Side-chain replacements in a minibinder against an L,D-transpeptidase

The site on this L,D-transpeptidase from Actinomycetota posed a problem of mixed chemistry. It consisted mostly of loops, with aromatic and aliphatic side chains lying among charged groups and backbone amides. A binder had to cover the greasy parts without stripping water from polar groups for which it offered no partner.

Target sequence: MRRYAAALLAGACSIAAPSACVAEGPAAAATLSNLTTLSRWAYPQAAAPVYAAPAAASRVIGHLRFLTAEGQAQAYLILRSYSAGGITWLRVPVPDPSNRLAGWVEAGALGEMHITREHLRINRELLRATLYRDGRAIWSAAVGVGRPSSPTPAGRFYITEKLLTTGGAFYGPFALGTSAYASARSDWPGGKVVGIHGTDAPQLVPGRPSHGCIRLRNADVTRLWSVVDVGTPIEIV

Starting minibinder, 83 residues: MKIKVFKDVEAEYDPETGRIDLRVGDNPPLASGLTLKEFLEKAEEIFEAVAEAQGGKLTEEDLLALAKAVRKFKKALAERERR

Computed backbone of the complex, before any changes:
């Protein structure tokens, strides 16, 4: 058996291997968010580099941002921690168009940790969204998702912002920005962000009417908006 | 309208033009006639510079105050465009 955890330590050093020395044993890392019943998030307190590995010598793959493109405070989920040599590192997803970017920041780059016990699941086949708290469904609604030519992406994401809409009836009264990006221009102002919002065409929900955004009937988005917060994990299947 | 963005940074919205002036302390405006996007870029630059000078001591409260100012300006701009 090749030791991945350990092989963080082995020769060419396996995937995620710290230092890659076989004789050193596995890296100690802790899960801080399970993305279903307990998750942690924070705002940044520095525009710090995001590293590919939990070491200052590793490649910089991005930077923390203070603000979203909409000018809201940018929250980051905190997935794992790793401590070595007196330094604590935190693994965060970084919202970006690839939908796959995550890396490590020194713990001092993030502020106070906030906790959520909720997660949101979007099922694109069943055209339903369900919000869970402590593993129990507390809200559910029909959704409109992206059409086959502009699909809503699958994956693991989170709510990055809560917005009162200014775009008229099309978006309904409330919107949630997510860390997910559509492959082409979405209905979200200024780009490809996958949003969750209301609609002026409730007859199209459930359905596949959008360019990637997730549409709710206005009563349903109003209820969702009132109970979710920034940092809530999202799973889109 | 005038809003404290964070520390001694203030912004003033001009309802006639829909533009924003940015000032640090009692000095003359650092920038004038900014669009909302330009304001965000300037305020974030100053936020980063102040955080560096103070060893990363700007707080979550400071960041949320900046975001709140942005929301107020967006609301004012939307109301102006409705006219």

Every statement about binding here rests on a prediction, with structures and outcomes alike computed rather than measured. Each variant was made from the best design up to that point, called the reference, and compared with it.

The starting binder met the target with two helices. On helix 1, E44, F47 and E48 gathered around target F66. On helix 2, E60, L63 and L64 lay against target Y43, while L66, A67, V70, R71 and K74 followed the target loop from L67 to Q72.

The replacement L63→W, in binder helix 2, was predicted to be very harmful. Leucine had nestled among target Y43, P44, F66 and A73, whereas the tryptophan variant could not be placed reliably on the target. The indole was probably too large for that space.

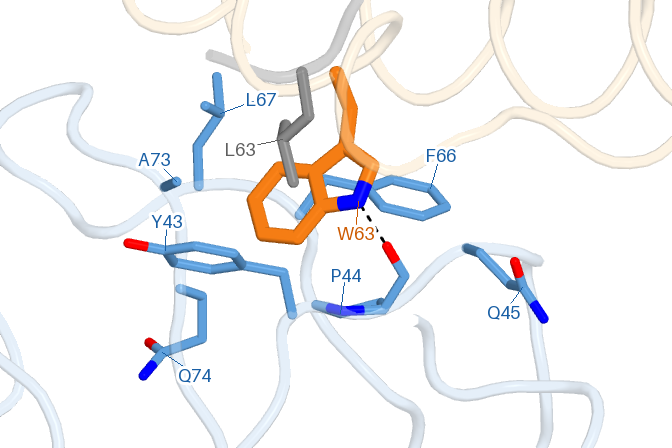
Binder L63→W among target Y43, P44, F66 and A73, with the old side chain in gray, the new one in orange and target residues in blue. Throughout, dashed lines are the polar contacts of just the one model drawn; the discussion ignores those that don't recur across predictions.

A67→L, a turn further along helix 2, was also predicted to do great harm. Alanine had rested against target Q72, and with leucine no trustworthy model of the complex emerged. The helix may pass too close to the target loop here to admit much more than a methyl group.

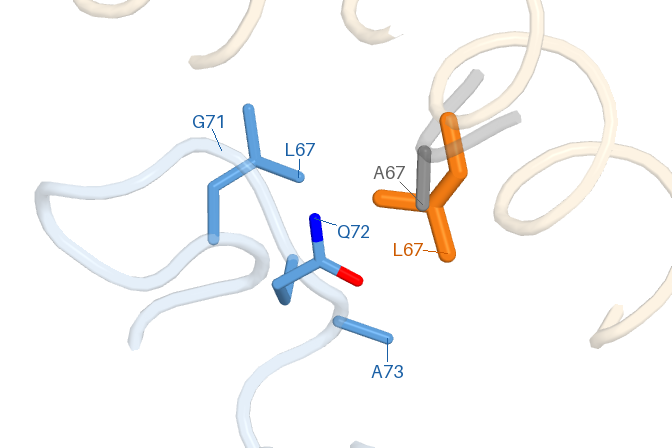
Binder A67→L beside target L67, G71, Q72 and A73.

In helix 1, E48→M was predicted to be harmless but brought no gain, so the reference stood. Methionine touched target A47 and F66 just as glutamate had, suggesting that this contact did not depend on the negative charge.

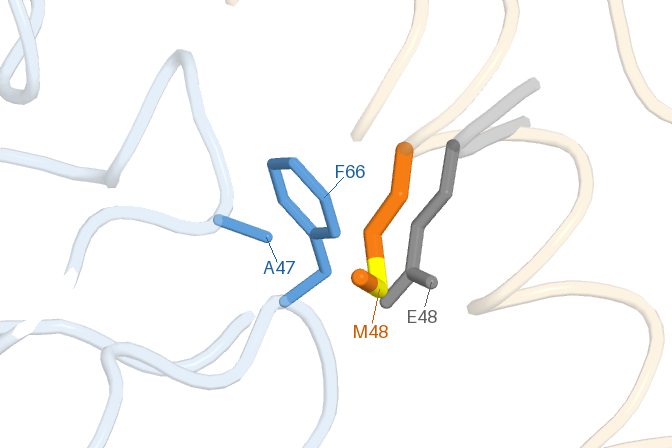
Binder E48→M beside target A47 and F66.

E48→I likewise made no real difference to predicted binding and was not kept. Isoleucine also lay against target A47 and F66, so a branched hydrocarbon seemed to offer these residues nothing beyond what the methylene groups of glutamate supplied.

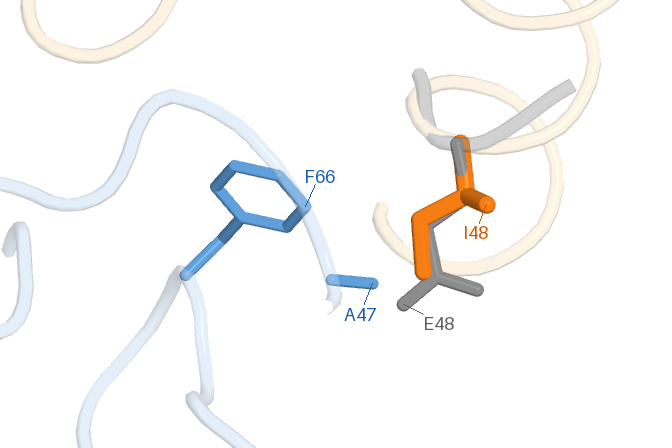
Binder E48→I beside target A47 and F66.

Pairing F47→W in helix 1 with L63→W in helix 2 was predicted to be severely harmful. Both original residues had touched target F66, and the variant had no dependable placement. Since L63→W had done similar damage alone, the effect of tryptophan at position 47 remained unknown.

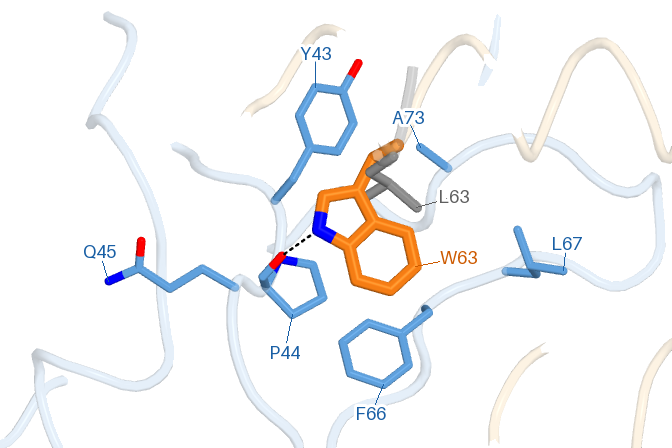
Binder L63→W in the paired variant, with target Y43, P44, F66 and A73.

G33→N, in binder strand 4, was predicted to be helpful, and this variant became the reference. Neither residue kept up any contact with the target. Elsewhere, binder K74 gave up its salt bridge to target E70 and its hydrogen bond to that residue's backbone, and simply leaned against it. These contacts did not explain the gain.

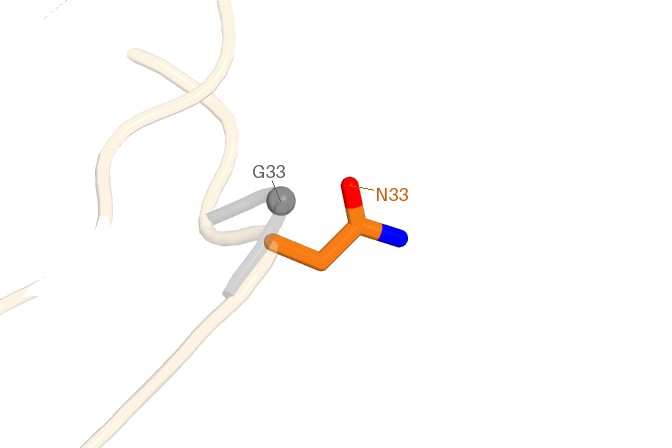
Binder G33→N, with the old binder laid onto the new pose and no target residue near enough to draw.

Together, L63→M and V70→T in helix 2 were predicted to be very harmful. Methionine kept target F66 but lost the leucine's contacts with target Y43, P44 and A73, while threonine met target G71 in place of L67. Binder E44 also let go of target L67, although binder K74 regained its polar bonds to target E70. Poorer filling around position 63 was a plausible cause, but neither replacement was tested alone.

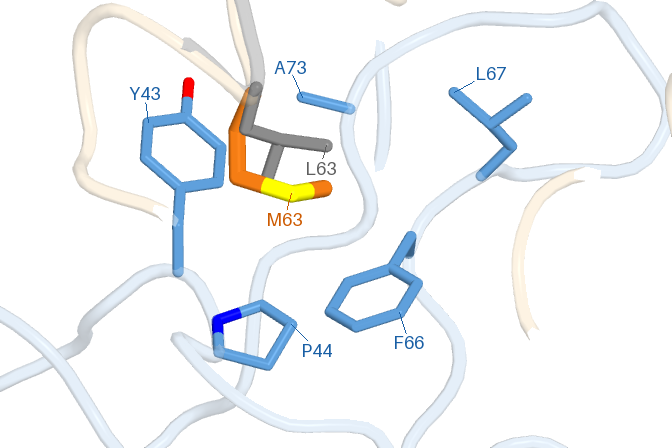
Binder L63→M among target Y43, P44, F66, L67 and A73.

The charge reversal E60→R in helix 2 was predicted to be harmful. Glutamate had lain against target Y43 and hydrogen-bonded to target H114, despite the nearby negative charge of target E112. Arginine removed that pairing of like charges but kept only the Y43 contact. The bond to histidine may have been worth more than the repulsion cost, and new contacts from binder K57 and L58 to target Q45 did not compensate.

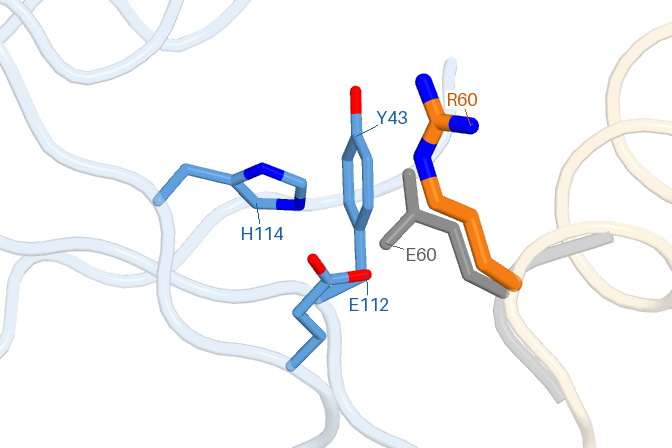
Binder E60→R near target Y43, E112 and H114.

Great harm was predicted for E44→Y in helix 1. In the reference, glutamate formed a salt bridge with target R65, lay against target F66 and L67, and hydrogen-bonded to their backbone. Tyrosine held on to L67 alone. A bulky neutral ring apparently could not stand in for a carboxylate that served both arginine and backbone.

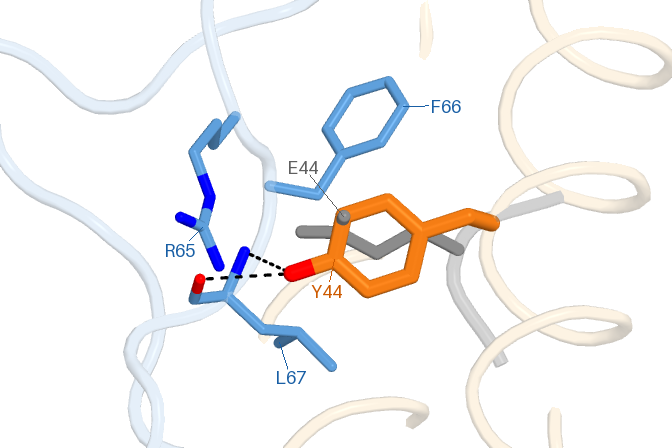
Binder E44→Y beside target R65, F66 and L67.

F47→V, also in helix 1, was predicted to be helpful and was carried forward. Phenylalanine had no lasting target contact in the current reference, whereas valine touched target F66 and L67. Binder A51 also reached target F66, and binder E48 reached target A47, while the packing of binder E44 shifted from target L67 to R65. The smaller side chain probably let the helix settle more snugly.

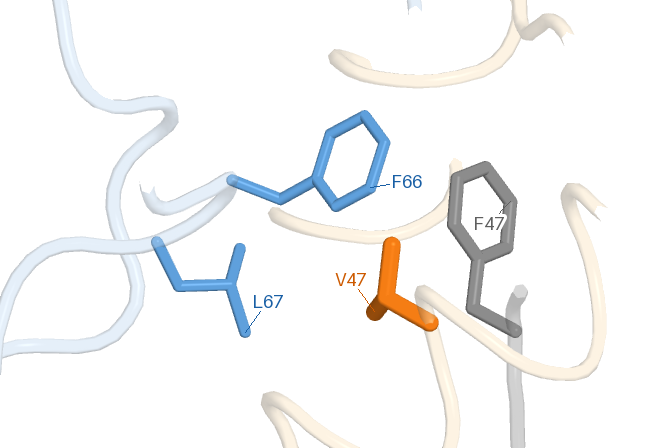
Binder F47→V beside target F66 and L67.

With D62→Q in helix 2 the predicted effect was helpful, and the variant became the reference. The replacement removed a negative charge, but neither side chain engaged the target and the other contacts were unchanged, leaving the benefit unexplained.

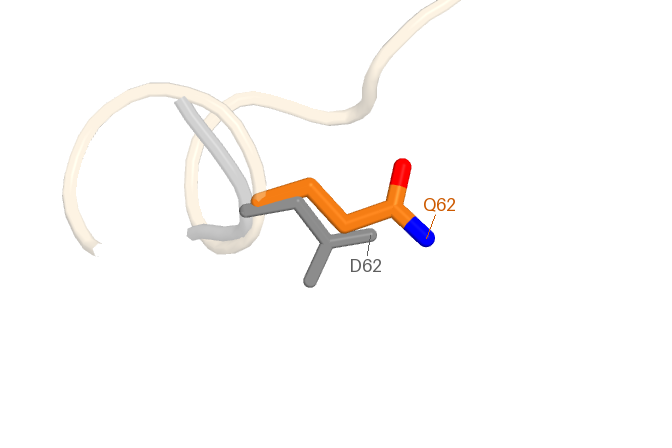
Binder D62→Q, with no target residue near enough to draw.

The reversion N33→G was predicted to be harmless, and the reference kept its asparagine. Position 33 still had no steady partner on the target, though binder R71 lost a hydrogen bond to the backbone of target E70. The earlier advantage of asparagine thus did not reappear, perhaps because it depended on the rest of the sequence.

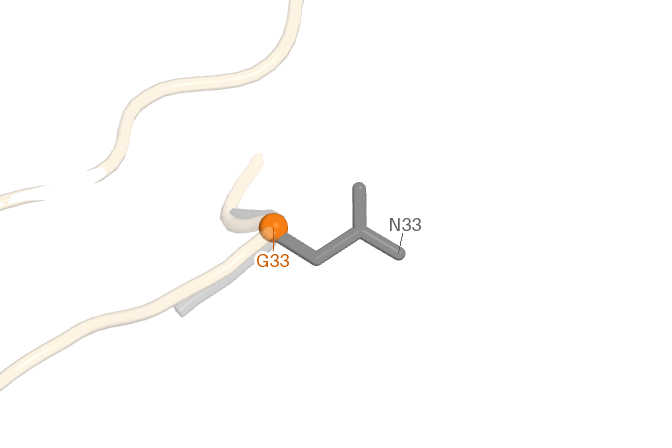
Binder N33→G, with no target residue within drawing range.

E12→D, in binder strand 2, was neutral in the prediction and was not adopted. It shortened an acidic side chain while preserving the charge, at a position that did not engage the target in either form.

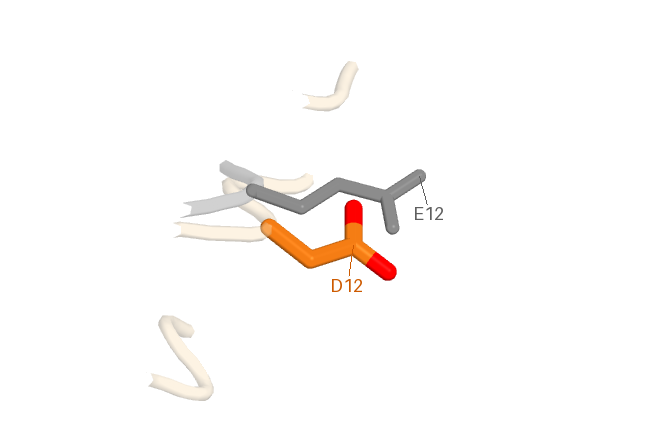
Binder E12→D, with no target residue close enough to show.

V70→K in helix 2 was predicted to be harmful. Valine had covered target L67, whereas lysine lay against target G71. Binder R71 moved its hydrogen bond from the backbone of target E70 to that of G71, and binder A51 and A67 lost target F66 and A73, respectively. A long, charged side chain was probably a poorer partner for the target leucine than compact valine.

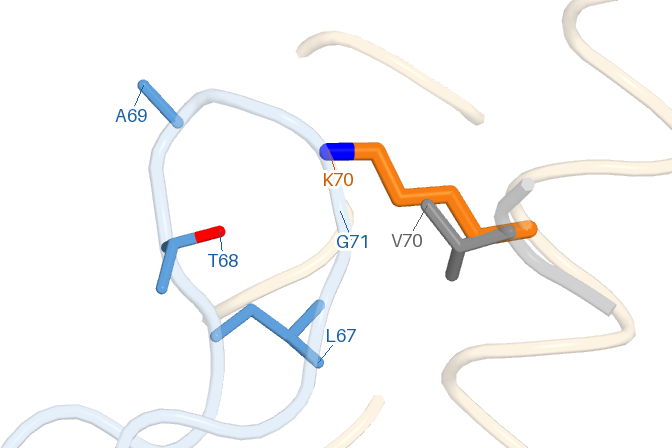
Binder V70→K near target L67, T68, A69 and G71.

Reversing the charge with E48→R in helix 1 was predicted to be harmless, with no gain to carry forward. Arginine retained the contacts with target A47 and F66, even though it brought a positive charge near target R65. As with methionine and isoleucine, the hydrocarbon part of the side chain seemed to suffice.

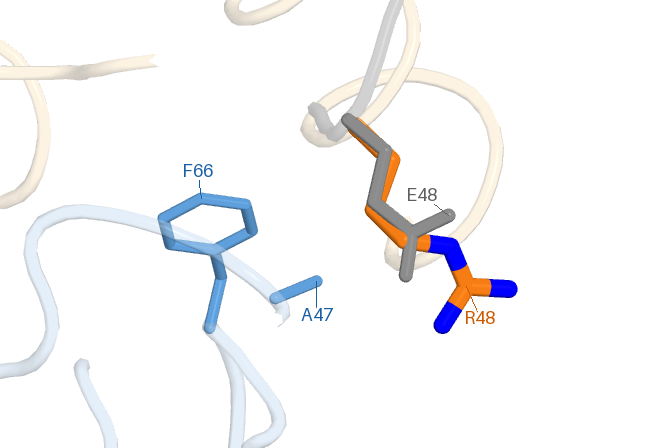
Binder E48→R beside target A47 and F66.

The combination of D8→G in a binder loop and K72→F in helix 2 was predicted to be helpful, and both entered the reference. Neither position held a target contact before or after, so the interface offered no explanation. Glycine can ease a tight turn and phenylalanine can add packing within a fold, but neither replacement could be credited separately.

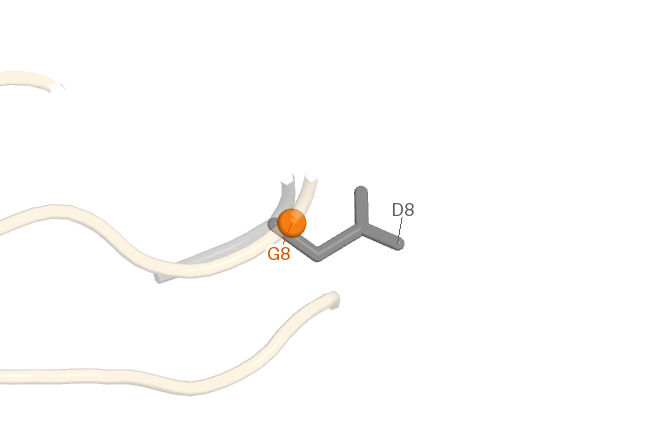
Binder D8→G, with no target residue near enough to draw.

L58→N, in the binder loop before helix 2, was predicted to be very harmful. Leucine had rested on target F66 while its backbone hydrogen-bonded to that of target Q45, and asparagine did neither. Binder K57 lost its bond to the backbone of target G108, and binder A67 and V70 lost target A73 and L67, though binder K74 gained a salt bridge with target E70. Since asparagine has the same backbone groups, the leucine side chain had probably held the loop in position.

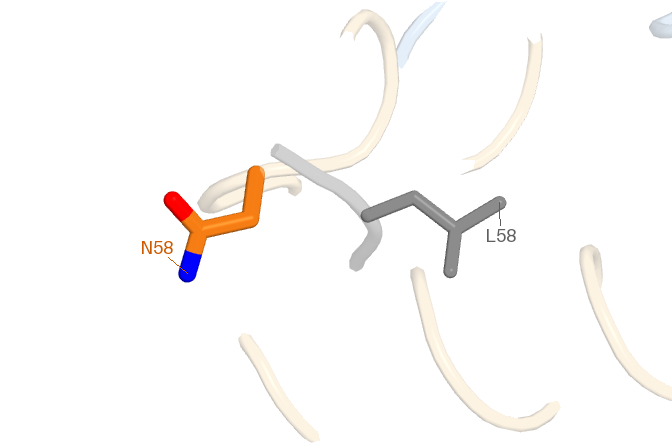
Binder L58→N, with the old binder laid onto the new pose and no target residue close enough to show.

The best design overall carried D8→G, G33→N, F47→V, D62→Q and K72→F. It was predicted to bind far better than the starting design, and its interface was modelled with confidence.

Final sequence: MKIKVFKGVEAEYDPETGRIDLRVGDNPPLASNLTLKEFLEKAEEIVEAVAEAQGGKLTEEQLLALAKAVRFFKKALAERERR

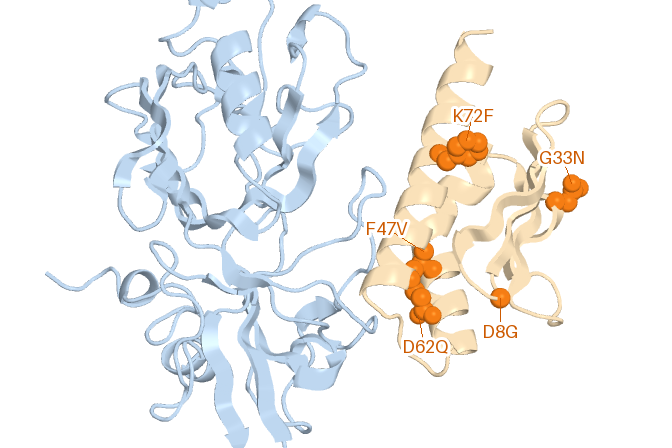
The whole final complex, with the target in pale blue, the binder in pale orange and the side chains that differ from the start as orange spheres.

Taken together, the predictions favored closely fitting aliphatic side chains around target F66 and L67. On the binder, this meant valine at 47 and 70, leucine at 58 with its backbone paired to target Q45, and leucine at 63 among target Y43, P44, F66 and A73. Alanine suited binder position 67, beside target Q72 and A73. The favored polar contacts came from binder E44, bonded to the backbone of target F66 and L67, and binder E60, bonded to target H114. Binder position 48 accepted acidic, basic and nonpolar residues alike, and several gains arose outside the interface for reasons the contacts did not reveal.

The predictions argued against extra bulk at binder positions 63 and 67, asparagine at 58, lysine at 70, and trading the glutamates at 44 and 60 for tyrosine and arginine, respectively. At this site, fit and existing hydrogen bonds appeared to count for more than added hydrophobic size or simple charge matching.